Interviewer: The target is a DUF3606 domain-containing protein from Fluviicola: MIHDQINKPRVDIHSKTNISYWSSELKCSEEELLYCISKVGSSVIAIESYLHMNKSLLQVWSTRNIAI

The starting nanobody, numbered sequentially, is: QVQLVESGGGSVQAGGSLRLSCAASGQTDSIDVMGWFRQAPGKEREGVAALGTHFTNTYYADSVKGRFTVSLDNAKNTVYLQMNSLKPEDTALYYCAALENSGLTVTPANLKFYWGQGTQVTVSA

Folding the sequences together gives this model.
């Protein structure tokens, strides 16, 4: 049970404590967490991947020869 | 389809300030990042500052950190660049840019940039 949570955890959107816990663990606001869930569902692995992708989007601005 | 209109460029003396604005219109809900690039004559276009439209993270080029501030008014779909302590090296054509990512990975096939026509900033010694 706890091992399943560790391996394939999901955010329970009906639990304020679960939302607070995962927003802290994922280092985003609760609003940002709910936005991620609206895009990729409640799987923490999918949410992490989506957050990482969004950080990568900002890194595009550090590229000197942006393709148009 | 997204259209970007910049304003606020001009000429100032070194040490001065300017505020650029960029209004986005059209299907703006799909925009993931908004921000600014600049290009001086004979140089490559470079990123200046950007922010996520759904997240609080920001980007600043090292050359502008502490002097420039990017901000977004979501209600008006308008991004701003407050430029303080301007230097002659900041002279460039400044472009507003919006970035849409249609996929779950950052690859050229998933990225679409929208560009403004640019607004000139000239800083004299």
């Amino acid at each position: 049970m706890i091992h399943d949570q560790i391996n394939k955890p999901r955010v329970d959107i009906h639990s304020k404590t679960n939302i607070s816990y995962w927003s802290s663990e994922l280092k985003c606001s609760e609003e940002e967490l709910l936005y991620c869930i609206s895009k990729v569902g409640s799987s923490v692995i999918a949410i992490e991947s989506y957050l990482h992708m969004n950080k990568s989007l900002l890194q595009v601005w550090s590229t000197r020869n942006i393709a148009i | 389809q997204v259209q970007l209109v910049e304003s606020g460029g001009g000429s100032v003396q070194a040490g001065g300030s300017l505020r650029l604005s960029c209004a986005a219109s059209g299907q703006t809900d799909s925009i993931d990042v908004m921000g600014w690039f600049r290009q001086a004559p004979g140089k490559e276009r470079e990123g200046v500052a950007a922010l996520g439209t759904h997240f609080t993270n920001t980007y600043y080029a090292d050359s502008v950190k502490g002097r420039f501030t990017v901000s977004l008014d979501n209600a008006k779909n308008t991004v701003y660049l407050q430029m303080n302590s301007l230097k002659p090296e900041d002279t460039a054509l400044y472009y507003c840019a919006a970035l849409e990512n249609s996929g779950l990975t950052v690859t050229p096939a998933n990225l679409k940039f929208y560009w403004g026509q640019g607004t000139q900033v000239t800083v004299s010694a």

Designer: Every structure and effect here is a prediction, and none rests on a binding measurement.

Interviewer: The first step changes the nanobody's phenylalanine 55 to leucine and asparagine 57 to glycine. What do they touch, and what happens?

Designer: Both are in CDR2. Phe55 lies against the target's Glu32, Tyr35, Cys36, Tyr50, Leu51 and Asn54, and Asn57 against its Leu58. The pair is predicted to boost binding and enters the working design. Leu55 keeps all those neighbors, while Gly57 only grazes Leu58. Leucine may fit this largely hydrophobic patch more comfortably, though neither substitution can be credited alone.

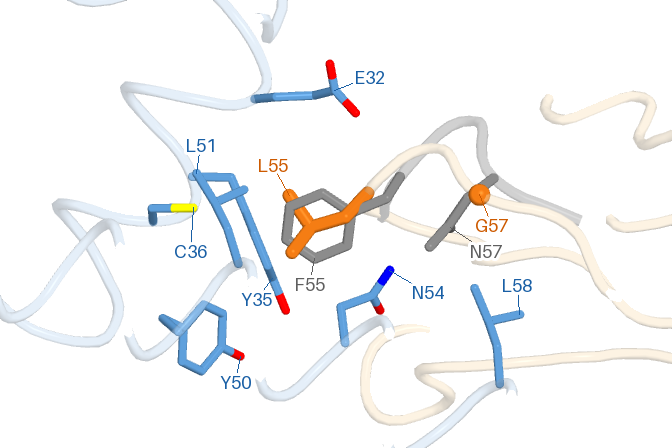
Phenylalanine 55 to leucine and asparagine 57 to glycine near target Tyr35, Tyr50 and Leu58, with old side chains gray, new ones orange and target residues blue. Only one of the repeated predictions is pictured each time, with dashes for its possible hydrogen bonds; the text goes by what most predictions agree on, which may be fewer bonds.

Interviewer: What about histidine 54 to tyrosine, with leucine 104 to phenylalanine?

Designer: His54 in CDR2 rests on the target's Tyr35, and Leu104 in CDR3 on its Tyr50. This is predicted to weaken binding, so both are dropped. Tyr54 still meets Tyr35, but Phe104 trades Tyr50 for Val40. Either larger side chain could be the poorer fit.

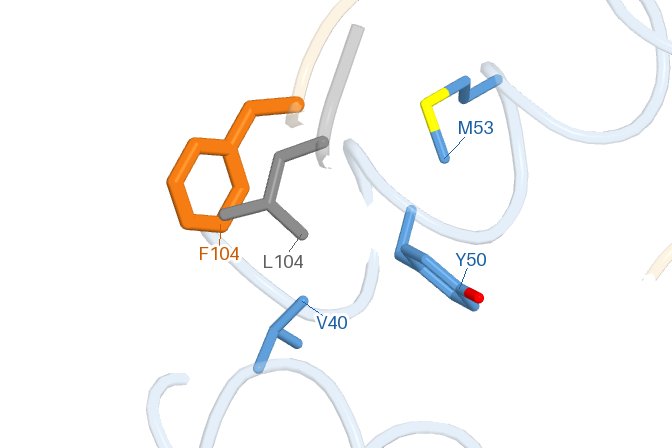
Leucine 104 to phenylalanine, with target Val40, Tyr50 and Met53.

Interviewer: And aspartate 32 to phenylalanine?

Designer: The nanobody's Asp32, in CDR1, touches the target's Leu57. The substitution is predicted to be harmful and is set aside. The ring adds target Tyr50 and Met53, but framework Trp115 loses target Ile68. Perhaps the bulk shifts the nanobody's seating.

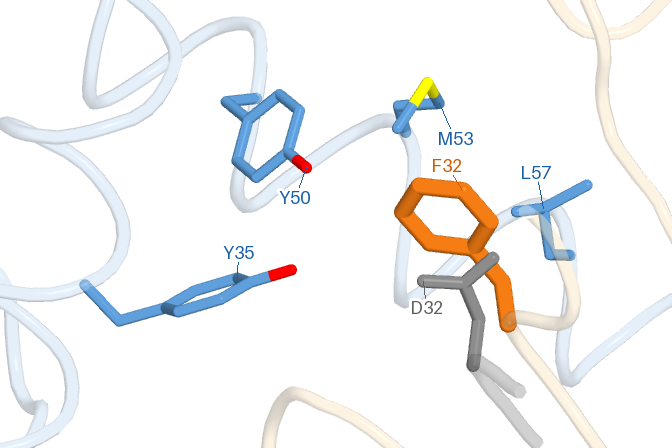
Aspartate 32 to phenylalanine, with target Tyr50, Met53 and Leu57.

Interviewer: How do glycine 35 to serine and asparagine 101 to tyrosine fare together?

Designer: Gly35 in CDR1 barely reaches the target's Trp61, and Asn101 in CDR3 leans on its Leu57. They are predicted to diminish binding sharply, so neither stays. Ser35 hydrogen-bonds to Trp61, and Tyr101 spreads over target Tyr50, Met53, Asn54 and Leu57, with hydrogen bonds to Asn54 and Lys39. However, the nanobody's Val33 loses Leu57 and Trp61, suggesting that the new contacts displace better ones.

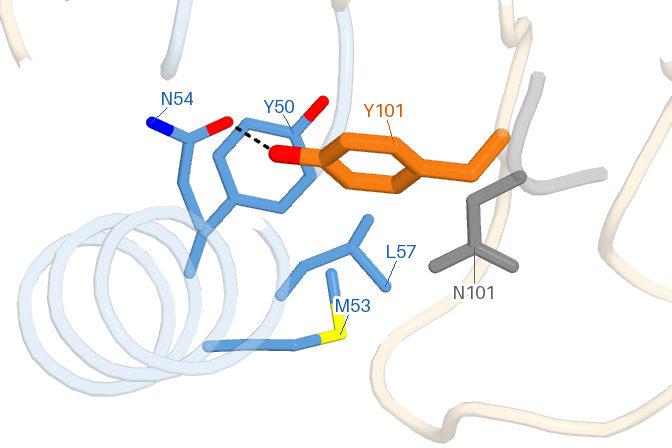
Asparagine 101 to tyrosine, with target Tyr50, Met53, Asn54 and Leu57.

Interviewer: Next comes leucine 51 to glutamate, with leucine 99 to phenylalanine.

Designer: The nanobody's Leu51, in CDR2, skims the target's Leu58, while Leu99 in CDR3 sits against its Leu57, Val60 and Trp61. The combination is predicted to be very harmful and is discarded. Glu51 remains peripheral, Phe99 exchanges Leu57 for Ile66, and the nanobody's Phe113 loses Trp61. The ring may crowd that cluster, or the new charge may unsettle CDR2.

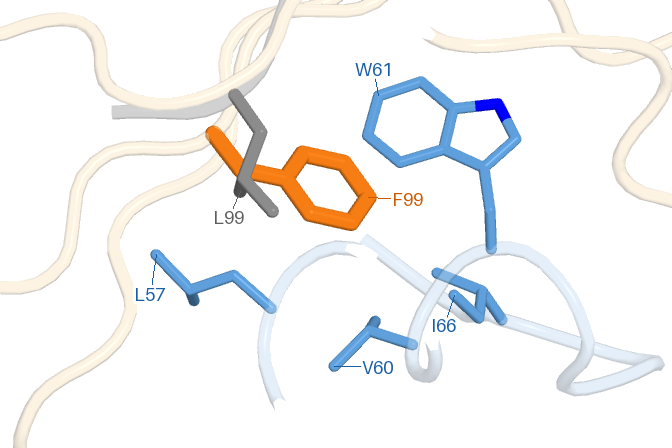
Leucine 99 to phenylalanine, with target Leu57, Val60, Trp61 and Ile66.

Interviewer: What does glycine 35 to phenylalanine do?

Designer: Gly35 just brushes the target's Trp61. Replacing it is predicted to weaken binding greatly, so glycine stays. No reliable bound arrangement emerges. My inference is that the absence of a side chain leaves room for the target's tryptophan.

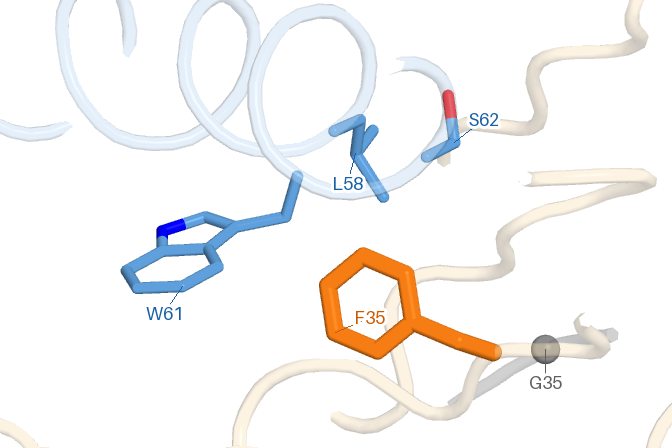
Glycine 35 to phenylalanine, with target Leu58, Trp61 and Ser62.

Interviewer: And glycine 57 to serine, with asparagine 101 to glutamine?

Designer: Gly57 grazes the target's Leu58, and Asn101 contacts its Leu57. Though chemically modest, the pair is predicted to diminish binding severely and is rejected. Ser57 gains nothing, Gln101 adds target Met53, and the nanobody's Leu104 leaves Tyr50. These shifts hardly explain so large an effect, although CDR2 may need glycine's backbone freedom.

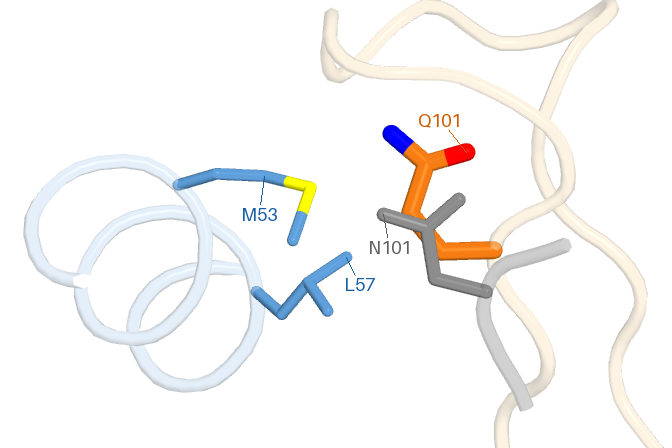
Asparagine 101 to glutamine, with target Met53 and Leu57.

Interviewer: Suppose glycine 35 to serine comes with leucine 55 to serine.

Designer: Gly35 lies just beside the target's Trp61, and Leu55 fills the patch around its Tyr35 and Leu51. This step is predicted to be very harmful, and the working design stands. The complex has no dependable placement. Serine could intrude at 35, leave a hydrophobic gap at 55, or both.

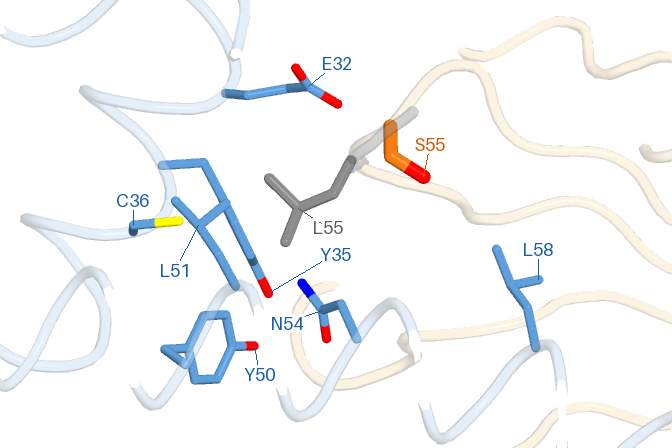
Leucine 55 to serine, with target Tyr35, Cys36, Tyr50 and Leu51.

Interviewer: What about histidine 54 to phenylalanine alone?

Designer: His54 lies on the target's Tyr35. Phenylalanine is predicted to weaken binding and is not kept. It touches the same residue, so the contacts offer no explanation. Histidine's smaller, polar ring may suit the spot better.

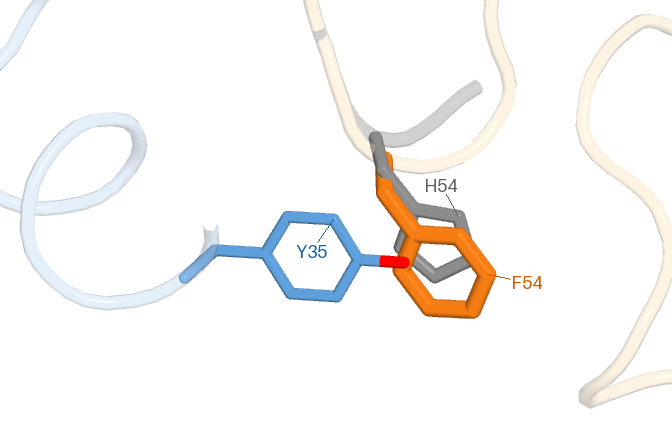
Histidine 54 to phenylalanine, with target Tyr35.

Interviewer: Now take leucine 51 to isoleucine and leucine 55 to tyrosine.

Designer: The nanobody's Leu51 hardly meets the target's Leu58, whereas Leu55 nestles among Tyr35, Cys36 and their neighbors. Together they are predicted to diminish binding, so both leucines remain. Ile51 stays marginal, but Tyr55 leaves the patch and only brushes target Glu32, to which the nanobody's Thr56 loses its hydrogen bonds. Since phenylalanine could occupy this patch, tyrosine's hydroxyl is a plausible obstacle.

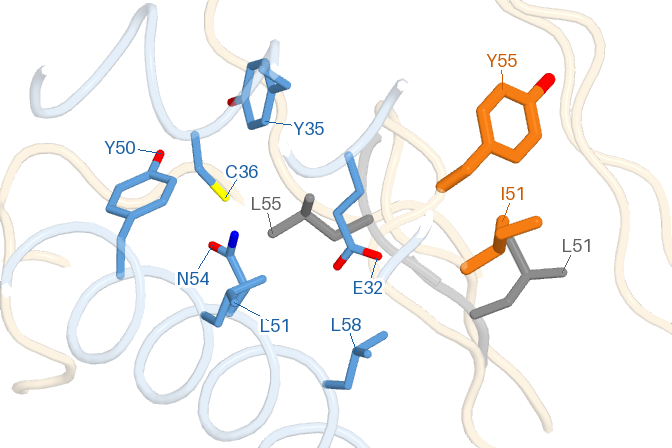
Leucine 55 to tyrosine and leucine 51 to isoleucine, with target Glu32, Tyr35 and Leu58.

Interviewer: How about phenylalanine 113 to tryptophan?

Designer: Phe113 in CDR3 covers the target's Val60, Trp61 and Ile66. The substitution is predicted to be harmless, but without a gain it is not adopted. Tryptophan keeps the same partners, so either aromatic seems to serve.

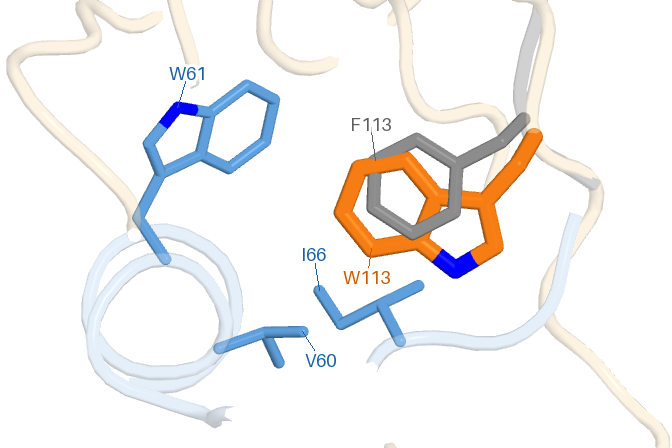
Phenylalanine 113 to tryptophan, with target Val60, Trp61 and Ile66.

Interviewer: And tyrosine 59 to methionine, with phenylalanine 113 to isoleucine?

Designer: Tyr59 in CDR2 touches the target's Trp61 and Ser62, and Phe113 its Val60, Trp61 and Ile66. The pair is predicted to be harmful and is left out. Met59 retains its partners, but Ile113 holds only Ile66. Isoleucine probably lacks an aromatic ring's reach, though methionine may contribute to the loss.

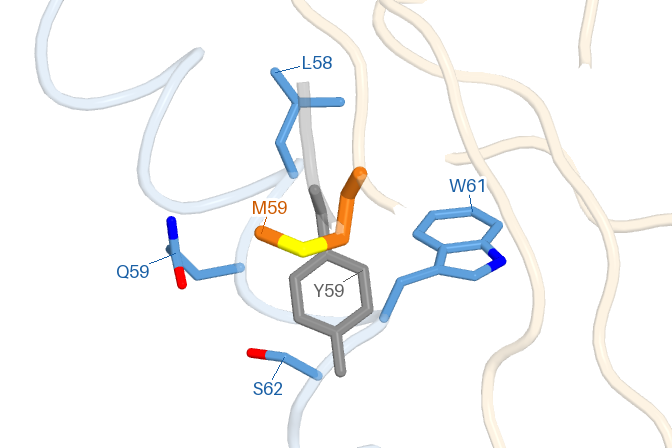
Tyrosine 59 to methionine, with target Leu58, Trp61 and Ser62.

Interviewer: What happens with leucine 111 to isoleucine?

Designer: Leu111 in CDR3 only skirts the target's Leu57 and Val60. Predicted binding is essentially unchanged, and leucine stays. Ile111 still grazes Leu57, and a similar side chain at the margin presumably matters little.

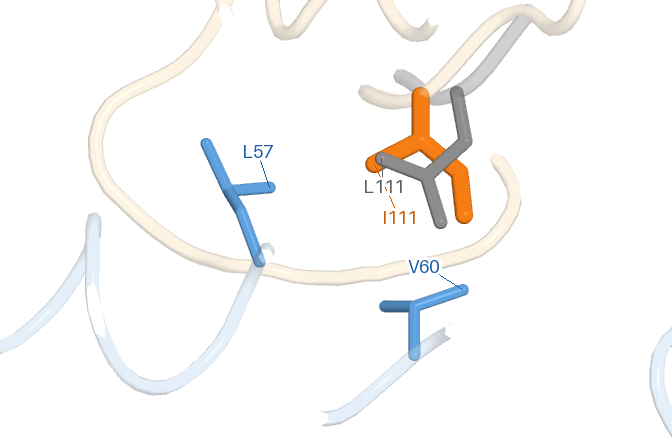
Leucine 111 to isoleucine, with target Leu57 and Val60.

Interviewer: What about histidine 54 to isoleucine?

Designer: His54's partner is the target's Tyr35. This is predicted to diminish binding, so histidine remains. Ile54 keeps Tyr35 and adds target Glu32, while the nanobody's Leu104 loses Tyr50. Like tyrosine and phenylalanine, isoleucine is more hydrophobic than histidine, which may be unwelcome near that acidic residue.

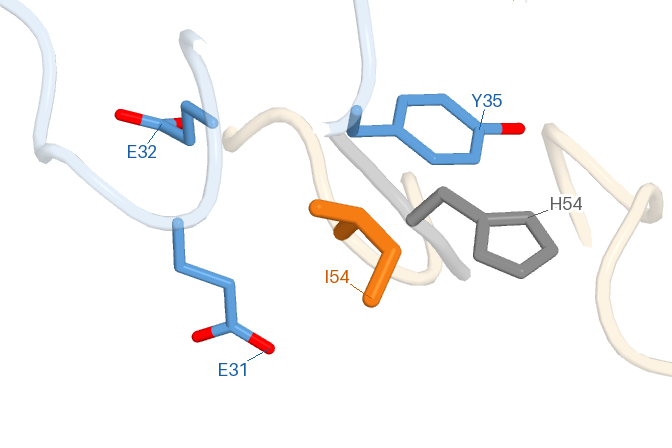
Histidine 54 to isoleucine, with target Glu31, Glu32 and Tyr35.

Interviewer: And leucine 55 to glutamine?

Designer: Leu55 occupies the target patch that includes Tyr35, Cys36, Tyr50 and Leu51. Glutamine is predicted to weaken binding greatly and is discarded. It hydrogen-bonds to target Ser29 and Glu31 instead, and the nanobody's Thr56 loses its bonds to Glu32. Those polar contacts apparently cannot replace the hydrophobic packing.

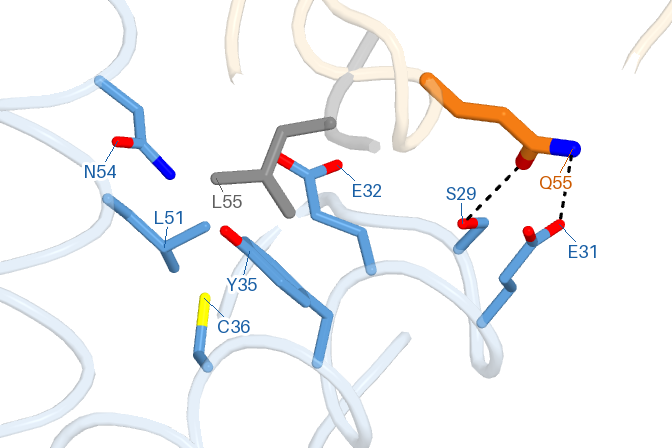
Leucine 55 to glutamine, with target Ser29, Glu31, Tyr35 and Leu51.

Interviewer: What comes of alanine 50 to tryptophan?

Designer: Ala50 in CDR2 sits against the target's Trp61. The substitution is predicted to be very harmful, so alanine stays. Trp50 contacts target Leu58, Trp61 and Ser62 and hydrogen-bonds to Leu58's backbone. But the nanobody's Ala49 loses its backbone bond to Trp61, and Tyr59 loses Trp61 and Ser62. The large ring seems to push useful neighbors away.

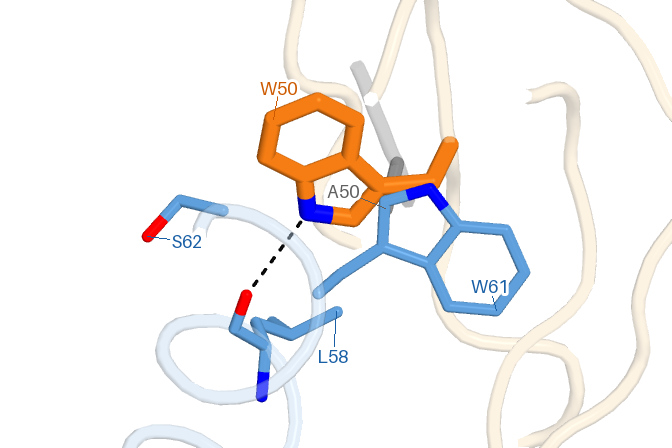
Alanine 50 to tryptophan, with target Leu58, Trp61 and Ser62.

Interviewer: What comes of glycine 52 to leucine?

Designer: Gly52 in CDR2 scarcely reaches the target's Leu58. Leucine is predicted to strengthen binding and joins the working design. It settles against target Asn54 and Leu58, probably filling vacant space beside the helix. That appears to outweigh the nanobody's Val33 losing Leu58, and Leu55 losing Cys36 and Tyr50.

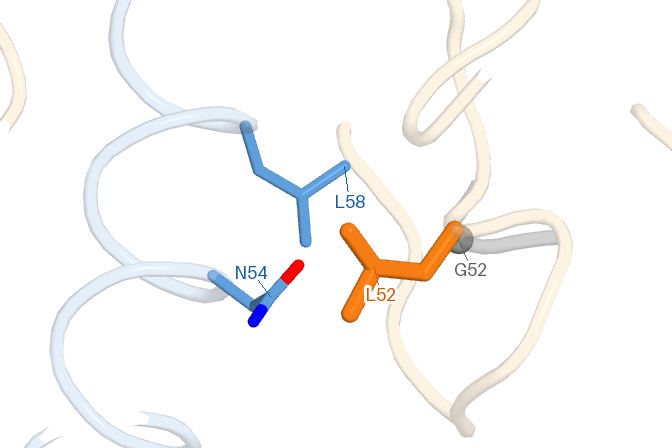
Glycine 52 to leucine, with target Asn54 and Leu58.

Interviewer: From there, how do valine 33 to isoleucine and leucine 99 to phenylalanine fare?

Designer: Val33 in CDR1 touches the target's Leu57 and Trp61, and Leu99 touches both plus Val60. The pair is predicted to be harmful and is dropped. Ile33 adds target Leu58, but Phe99 again trades Leu57 for Ile66, and the nanobody's Phe113 loses Val60 and Trp61. The repeated pattern suggests crowding by Phe99, though it never appears alone.

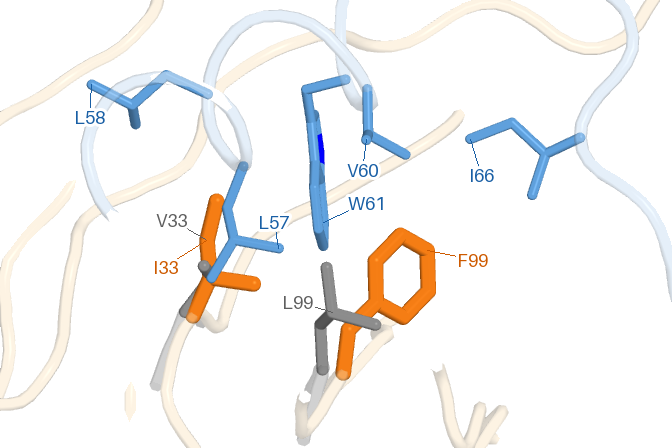
Leucine 99 to phenylalanine and valine 33 to isoleucine, with target Leu57, Val60, Trp61 and Ile66.

Interviewer: And aspartate 32 to asparagine, with threonine 105 to valine?

Designer: Asp32 rests on the target's Leu57, and Thr105 in CDR3 barely meets its Met53. This step is predicted to be neutral and is not carried forward. Asn32 adds a hydrogen bond to target Asn54, Val105 stays peripheral, and the nanobody's Phe113 loses Trp61. Both substitutions preserve size, which may explain the tolerance.

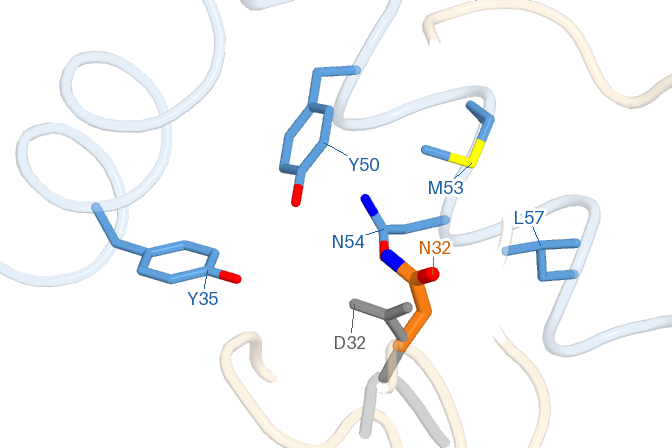
Aspartate 32 to asparagine, with target Asn54 and Leu57.

Interviewer: Which design comes out best overall?

Designer: The one combining phenylalanine 55 to leucine, asparagine 57 to glycine and glycine 52 to leucine. It is predicted to bind far better than the start, with moderate confidence in its interface: QVQLVESGGGSVQAGGSLRLSCAASGQTDSIDVMGWFRQAPGKEREGVAALLTHLTGTYYADSVKGRFTVSLDNAKNTVYLQMNSLKPEDTALYYCAALENSGLTVTPANLKFYWGQGTQVTVSA

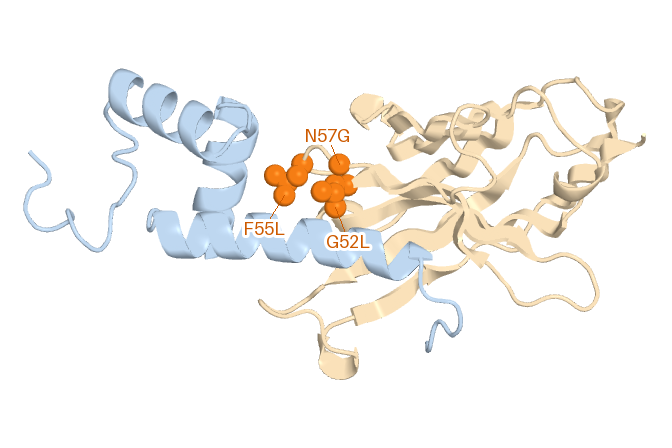
The whole final complex, with the target pale blue, the nanobody pale orange and side chains that differ from the start as orange spheres.

Interviewer: So what does this target want from a binder?

Designer: The predictions favor a snug hydrophobic surround for the target's Trp61, formed by the nanobody's Val33, Phe37, Ala50, Tyr59, Ala97, Leu99 and Phe113, with backbone hydrogen bonds from Trp36 and Ala49. Phe37, Phe113 and Trp115 also cover target Ile66. Glycine at 35 and alanine at 50 appear to leave necessary room, while 113 suits an aromatic ring.

In CDR2, they favor leucine at 52 against target Asn54 and Leu58, histidine at 54 against Tyr35, and leucine at 55 against Tyr35 and Leu51. Thr56 hydrogen-bonds to target Glu32, and glycine is preferred at 57, though only on evidence from paired substitutions.

They disfavor polar side chains at 55, more hydrophobic ones at 54, and bulk at 32, 35 and 50, and less certainly at 99 and 101. Added contacts appear to pay when they fill empty space and leave the packing around Trp61 intact.